Biochemist: The target is the Rab-GAP TBC domain of TBC1 domain family member 7 from Xenopus tropicalis.

Target sequence: PLPSMYRILVWKVLLGILPHHQESHPMVMEYRREQYQDVYHALQVIHFISEATPKIEVFLYMYHLETGKLSQSQPYPMEPEDDIFLAIASTMEEMVDDDVDCYWLIRNFVNHFDSKFKDSKLQLHKAFEHYLNLEDSRLVAHLKASSALEKLPYDLWFKKCFAGCLSASSLQRVWDKLVSGS

Starting minibinder: SLAQFFFRFFIVKALQPLLVEALSSSSSSSSIDEELRELFRQIEEVFDRYFDVVFDSDDDDDDAEERARELRRELKRLMLEFVDVLERR

Computed backbone of the complex, before any changes:
């Protein structure tokens, strides 16, 4: 486990927000803050956000603006991947106090695991079948007869990196392992 | 490994609906039902300790890996006993 003071720093390096060289950290974070402020200001100018807008929705709109996906439609058209973003964002907000750090961590976390999930899905299926074949045949027969394994929301759990199904404190420890690439 | 952990996480999650289905059967006795509930509670308790060992230790902690193996063996023993009771219904 990581000491909480260093967790955010380590995540920022591993997720590519900060370079490995410590000397450049203040300069890089200054640029990150400027980028954050520019996107935030743009959303204010076009009247997408106000003082009343919930912070995780502000982050979602910022993400859409940066990725060229911000919709002008009313009501705002939520896609399934937006629910994934909001679940991760809500959990990250509980862990991280600074809004600039929080946004960049959410953004890079979402991008990191979105790119990895598609490639990993076949490997995860193979690993699951491997362990299931090694499991007791009587237990497996009962689980299959009840369809208990088929009812589980595997894709949702993995796509959200288990956000929402574990407490934030437990999830910090899980995310430490996921970010480190174990 | 983390893959072993998540496999067991999924199996434990699947035991909940299996238990619920078994307890809703009118053919089971109250003593068998209570035994199933107790075994599931023990499975959850051992799994919680397994979570802590996997996620509170460094990747190269050999003592933690030995504890994880022991907890996986205990989970297997409890799950086999759960199946034994389930089949006596």
């Amino acid at each position: 486990p990581l000491p909480s003071m260093y967790r955010i720093l380590v995540w920022k390096v591993l997720l590519g927000i900060l370079p490995h060289h410590q000397e450049s950290h203040p300069m890089v974070m200054e640029y990150r803050r400027e980028q954050y402020q520019d996107v935030y200001h743009a959303l204010q100018v076009i009247h997408f956000i106000s003082e009343a807008t919930p912070k995780i929705e502000v982050f979602l709109y910022m993400y859409h603006l940066e990725t060229g996906k911000l919709s002008q439609s009313q009501p705002y058209p939520m896609e399934p991947e937006d629910d994934i973003f909001l679940a991760i964002a809500s959990t990250m907000e509980e862990m991280v106090d600074d809004d600039v750090d929080c946004y960049w961590l959410i953004r890079n976390f979402v991008n990191h695991f979105d790119s990895k999930f598609k490639d990993s899905k076949l490997q995860l299926h193979k690993a699951f079948e491997h362990y299931l074949n090694l499991e007791d045949s009587r237990l497996v027969a009962h689980l299959k007869a009840s369809s208990a394994l088929e009812k589980l929301p595997y894709d949702l759990w993995f796509k959200k990196c288990f956000a929402g199904c574990l407490s934030a404190s437990s999830l910090q420890r899980v995310w430490d392992k996921l970010v480190s690439g174990s | 490994s983390l893959a072993q952990f998540f496999f067991r996480f999924f199996i434990v999650k699947a035991l909940q609906p299996l238990l619920v289905e078994a307890l809703s059967s009118s053919s089971s006795s109250s003593s068998i039902d209570e035994e199933l509930r107790e075994l599931f509670r023990q499975i959850e308790e051992v799994f919680d300790r397994y979570f802590d060992v996997v996620f509170d230790s460094d990747d190269d902690d050999d003592d933690a890996e030995e504890r994880a193996r022991e907890l996986r063996r205990e989970l297997k023993r409890l799950m086999l006993e759960f199946v034994d009771v389930l089949e006596r219904r």

Structural biologist: All the structures and binding outcomes here are computed predictions, not measurements.

Biochemist: What does the binder swap S57N do?

Structural biologist: Predicted binding is about the same, so the starting design stays. In this binder loop, serine and asparagine both make a backbone hydrogen bond to target Lys177, which may explain the tolerance.

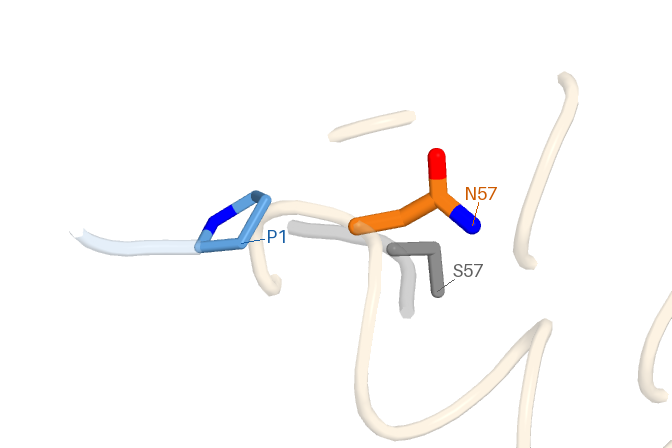
S57N with target Pro1, showing the old side chain in gray, the new one in orange and the target in blue. Only one of the repeated predictions is pictured each time, with dashes for its possible hydrogen bonds; the text goes by what most predictions agree on, which may be fewer bonds.

Biochemist: What about F51W, in helix 2?

Structural biologist: It makes no appreciable difference to predicted binding and is not kept. Binder Phe51 rests against target Ser170, Arg173 and Val174, while tryptophan meets Leu166 and Val174. Either aromatic side chain seems able to cover this patch.

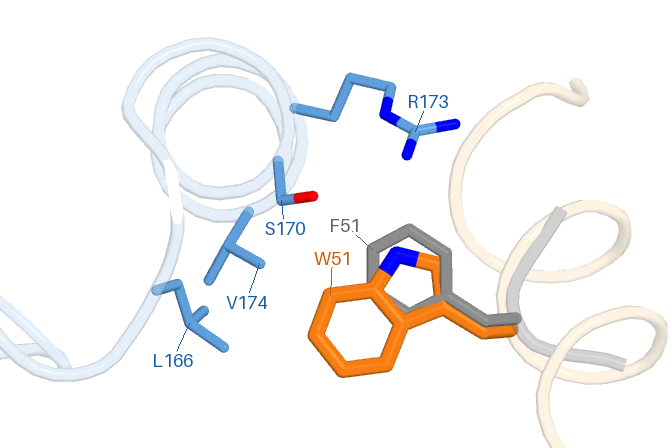
F51W with target Leu166, Ser170, Arg173 and Val174.

Biochemist: And L2H, I11Y, F51D and M79I together?

Structural biologist: That design is predicted to bind far more weakly and is dropped. Beforehand, binder Leu2 touches target Ser182, Ile11 meets target Leu143, Met79 meets target Leu139, and Phe51 covers its patch. The variant cannot be placed reliably, so its contacts are unknown. Trading a ring for a charge beside target Val174 could be costly, but no swap is isolated.

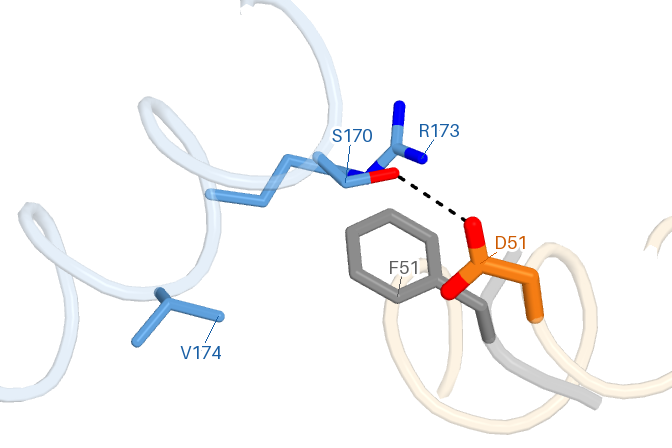
F51D with target Ser170, Arg173 and Val174.

Biochemist: How does F7I with E87S fare?

Structural biologist: Modelled binding hardly moves, and neither is kept. In helix 1, binder Ile7 retains the ring's contacts with target Phe128 and Tyr131, exchanging Leu132 for Glu135. In helix 3, Ser87 keeps glutamate's hydrogen bond to target His142 but loses the salt bridge to Arg138. A new bridge from binder Arg8 to target Glu135 may compensate.

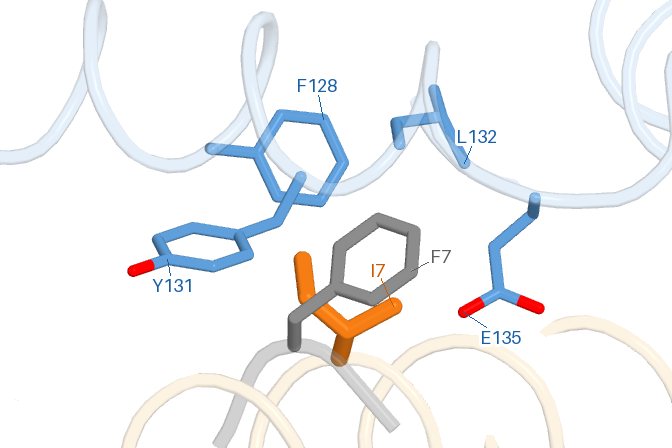
F7I with target Phe128, Tyr131, Leu132 and Glu135.

Biochemist: What happens with Q4V, in helix 1?

Structural biologist: It is predicted to bind more tightly and becomes the best design so far. Valine lies against target Tyr131, as glutamine does, and binder Arg8 gains a salt bridge to target Glu135. A compact nonpolar group may suit the tyrosine ring, though the benefit could be indirect.

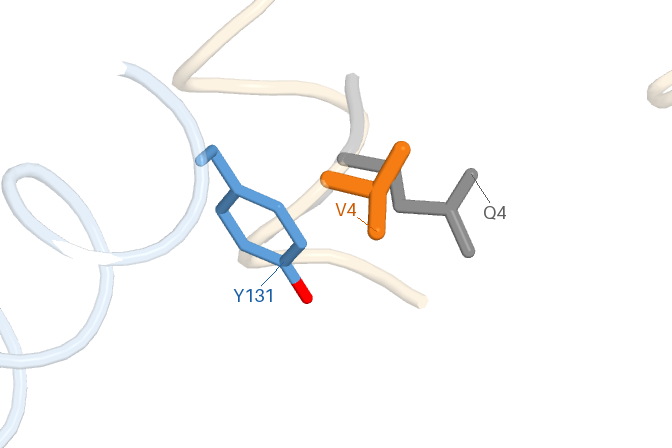
Q4V with target Tyr131.

Biochemist: And F51S on that background?

Structural biologist: The model has it binding far more weakly, so Phe51 stays. Serine hydrogen-bonds to target Ser170 but gives up the ring's contacts with Arg173 and Val174, and binder Asp52 loses its salt bridge to target Arg173. Since tryptophan is tolerated, I infer that this patch needs a large hydrophobic cover.

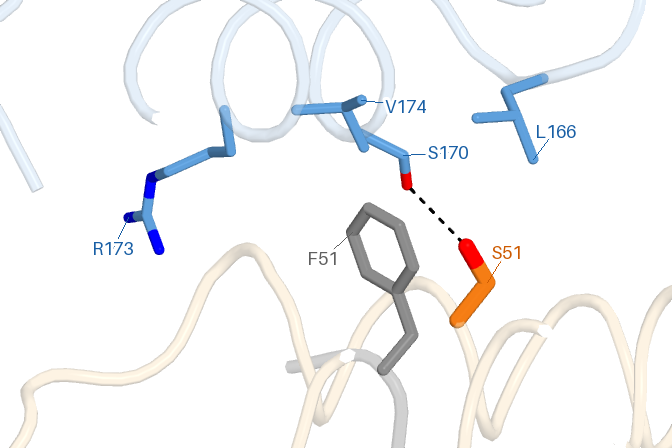
F51S with target Leu166, Ser170, Arg173 and Val174.

Biochemist: What comes of the trial combining F7I, F10K, L18F and E87Q?

Structural biologist: It is expected to bind far more weakly and is discarded. No dependable bound arrangement emerges. Before the swaps, binder Phe7 meets target Phe128, Tyr131 and Leu132, binder Leu18 and Glu87 both reach target His142, and binder Phe10 nestles among target Phe128, Tyr154, Trp157 and Phe158. Burying lysine in that aromatic pocket is a plausible culprit, but the other swaps may contribute.

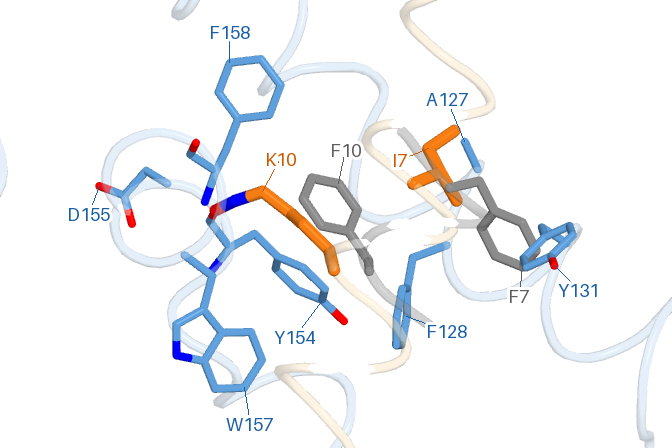
F10K and F7I with target residues including Phe128, Tyr131, Tyr154, Trp157 and Phe158.

Biochemist: How about V4D with K76R?

Structural biologist: This variant is predicted to bind more weakly, so it is set aside. Binder Asp4 still touches target Tyr131 and adds a backbone hydrogen bond to it, while binder Ser57 loses its bond to target Lys177. Position 76, in helix 3, has no lasting target contact as lysine or arginine. These contacts don't clearly explain the decline.

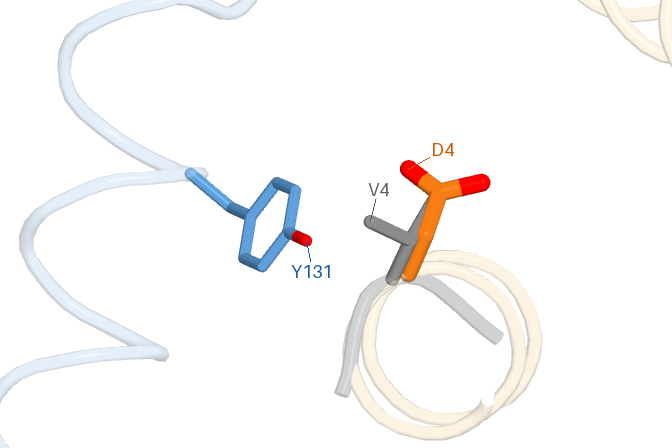
V4D with target Tyr131.

Biochemist: And S57D with R67E?

Structural biologist: Computed binding stays level, and neither goes forward. Binder Asp57 gives up the bond to target Lys177, touches target Pro1 and Arg173, and forms a salt bridge with target Arg7. However, it sits near the like-charged target Asp176, and binder Asp56 loses its bridge to Arg173, so the effects may cancel. Binder position 67, in helix 3, has no persistent target partner either way.

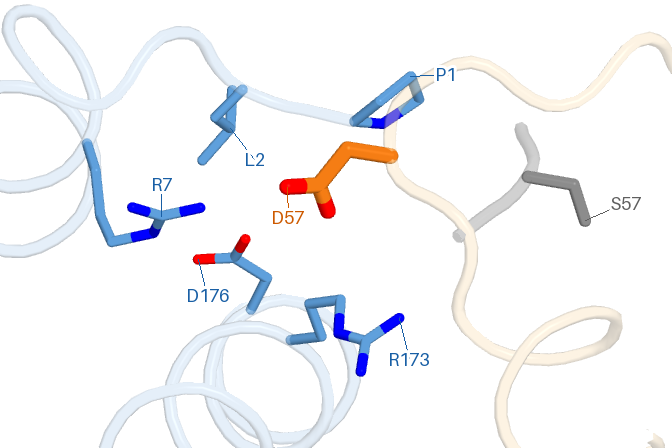
S57D, with the old binder overlaid on the new pose, beside target Pro1, Leu2, Arg7, Arg173 and Asp176.

Biochemist: What do D52W and E87Q do?

Structural biologist: With both, the design is predicted to bind far more weakly and is dropped. Binder Trp52 leans on target Arg173 where aspartate makes a salt bridge. Binder Gln87 replaces the bridge to target Arg138 with a hydrogen bond, and touches His142 without bonding to it. Losing both charge pairs may be the cause. The earlier tolerance of E87S points toward position 52, without proving it.

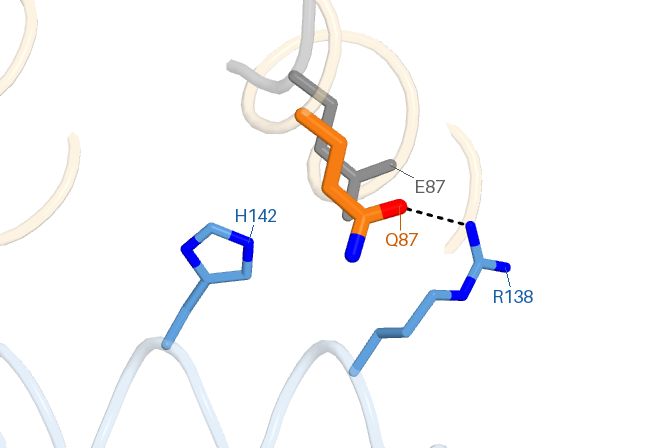
E87Q with target Arg138 and His142.

Biochemist: What about F10I with L18N, both in helix 1?

Structural biologist: The prediction is that it binds far more weakly, so neither is adopted. The swaps alter binder Phe10 in the aromatic pocket and Leu18 against target His142. The new complex is too uncertain to read contacts from, and this trial cannot separate the two effects.

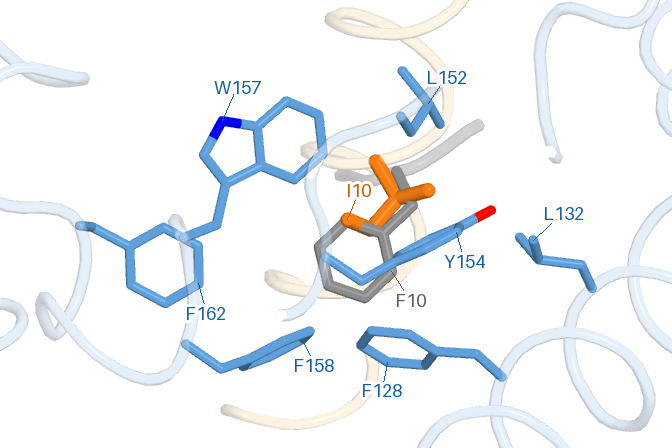
F10I with target residues including Phe128, Tyr154, Trp157, Phe158 and Phe162.

Biochemist: And R8Q, P17I, L18N and S57N together?

Structural biologist: This combination is predicted to bind more tightly, and all four enter the best design so far. Binder Pro17 only grazes target Ala148, whereas Ile17 lies against Lys151 and Leu152; removing proline may also steady helix 1. Binder Asn18 replaces leucine's contact with target His142 by hydrogen bonds to His142 and Ser146. Binder Gln8 and Asn57 merely brush target Glu135 and Lys177, respectively, giving up a salt bridge and a backbone hydrogen bond. Positions 17 and 18 look the likelier contributors, but the credit belongs to the set.

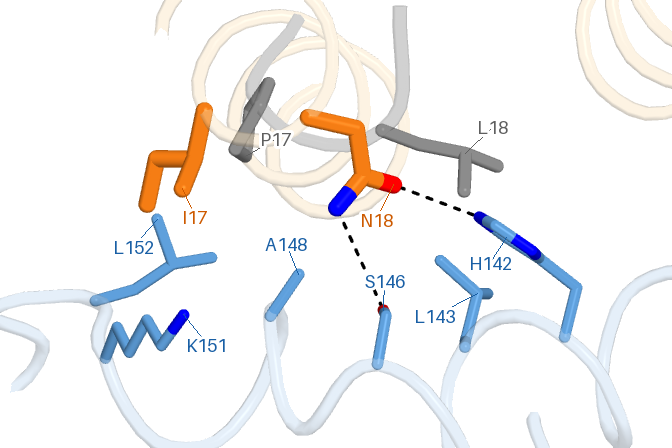
L18N and P17I with target His142, Leu143, Ser146, Ala148, Lys151 and Leu152.

Biochemist: How does A3F with D52E fare?

Structural biologist: It is expected to bind slightly more tightly and becomes the best design so far. In helix 1, binder Ala3 touches only target Tyr131, while phenylalanine also reaches Leu124, Ala127 and Phe128. Binder Glu52 preserves the salt bridge to target Arg173. Broader hydrophobic coverage could explain the small gain, though neither swap is tested alone.

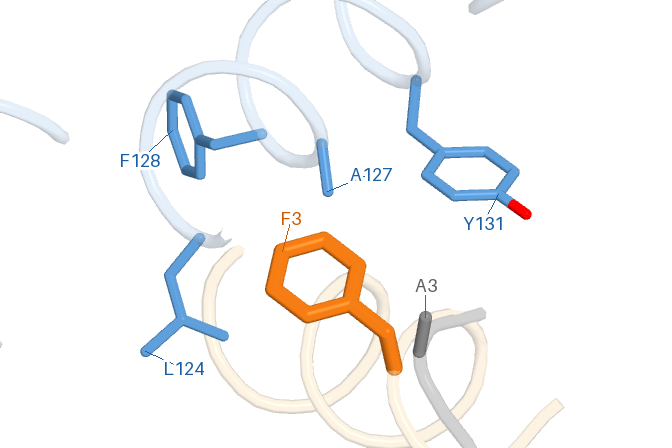
A3F with target Leu124, Ala127, Phe128 and Tyr131.

Biochemist: What do V4D and K76R do in this setting?

Structural biologist: Here predicted binding is essentially unchanged, and they are not kept. Binder Asp4 retains valine's contact with target Tyr131. Binder Lys76 by now pairs with target Glu135 and touches Asp136, and arginine does both too. The pair's earlier cost apparently depends on the surrounding design.

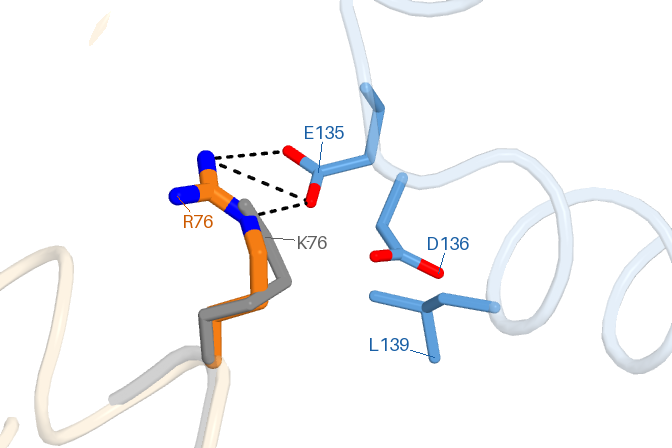
K76R with target Glu135, Asp136 and Leu139.

Biochemist: And N18L with K76R?

Structural biologist: That version is modelled as binding more weakly and is left behind. Binder Leu18 touches target Ala148 but cannot make asparagine's hydrogen bonds to His142 and Ser146. Binder Arg76 keeps the bridge to target Glu135 while shifting from Asp136 to Leu139. The lost hydrogen bonds seem the likelier cause, given that K76R is tolerated alongside V4D in the previous trial.

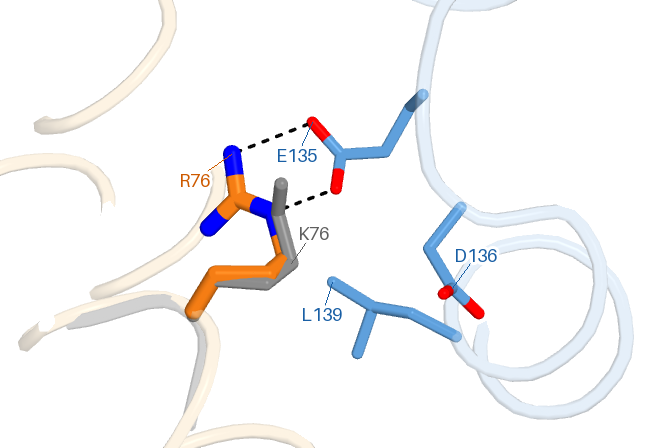
K76R with target Glu135, Asp136 and Leu139.

Biochemist: What does F10I do alone?

Structural biologist: The design is predicted to bind more weakly, so Phe10 stays. Isoleucine still meets target Phe128 and Tyr154 but loses Trp157, Phe158 and Phe162. Hydrophobicity alone seems insufficient: the pocket appears to need the ring's size and shape, consistent with both earlier combinations that replace it.

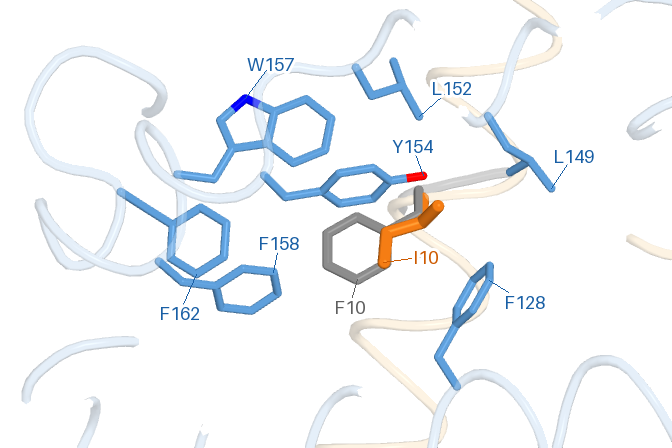
F10I with target residues including Phe128, Tyr154, Trp157, Phe158 and Phe162.

Biochemist: Which design is best overall?

Structural biologist: The one carrying A3F, Q4V, R8Q, P17I, L18N, D52E and S57N. It is predicted to bind far more tightly than the start, and its interface is modelled with confidence.

Final sequence: SLFVFFFQFFIVKALQINLVEALSSSSSSSSIDEELRELFRQIEEVFDRYFEVVFDNDDDDDDAEERARELRRELKRLMLEFVDVLERR

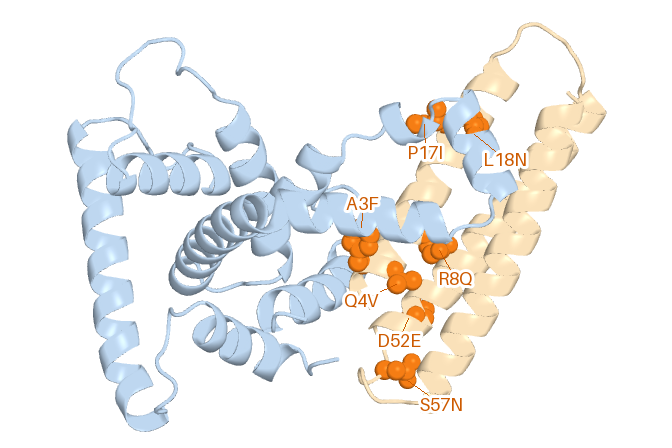
The final complex, with the target pale blue, the binder pale orange and side chains that differ from the start as orange spheres.

Biochemist: So what does this target want from a binder?

Structural biologist: The predictions favor a hydrophobic face on helix 1, centered on Phe10 in the target's aromatic pocket. Binder Phe3, Val4 and Phe7 cover the area around target Tyr131, while binder Phe6 and Phe9 meet target Phe162. Farther along, the favored combination has nonpolar Ile17 beside target Leu152 and polar Asn18 bonding to target His142 and Ser146.

On helix 2, they favor a large aromatic at 51 and an acidic residue at 52, facing target Arg173. Helix 3 places Met79 and Leu80 against target Leu139, with Asp84 and Glu87 opposite target Arg138. Binder loop position 57 appears forgiving. The predictions argue against replacing the ring at binder position 10, putting a small polar residue at 51, or removing the negative charges at 52 and 87 together.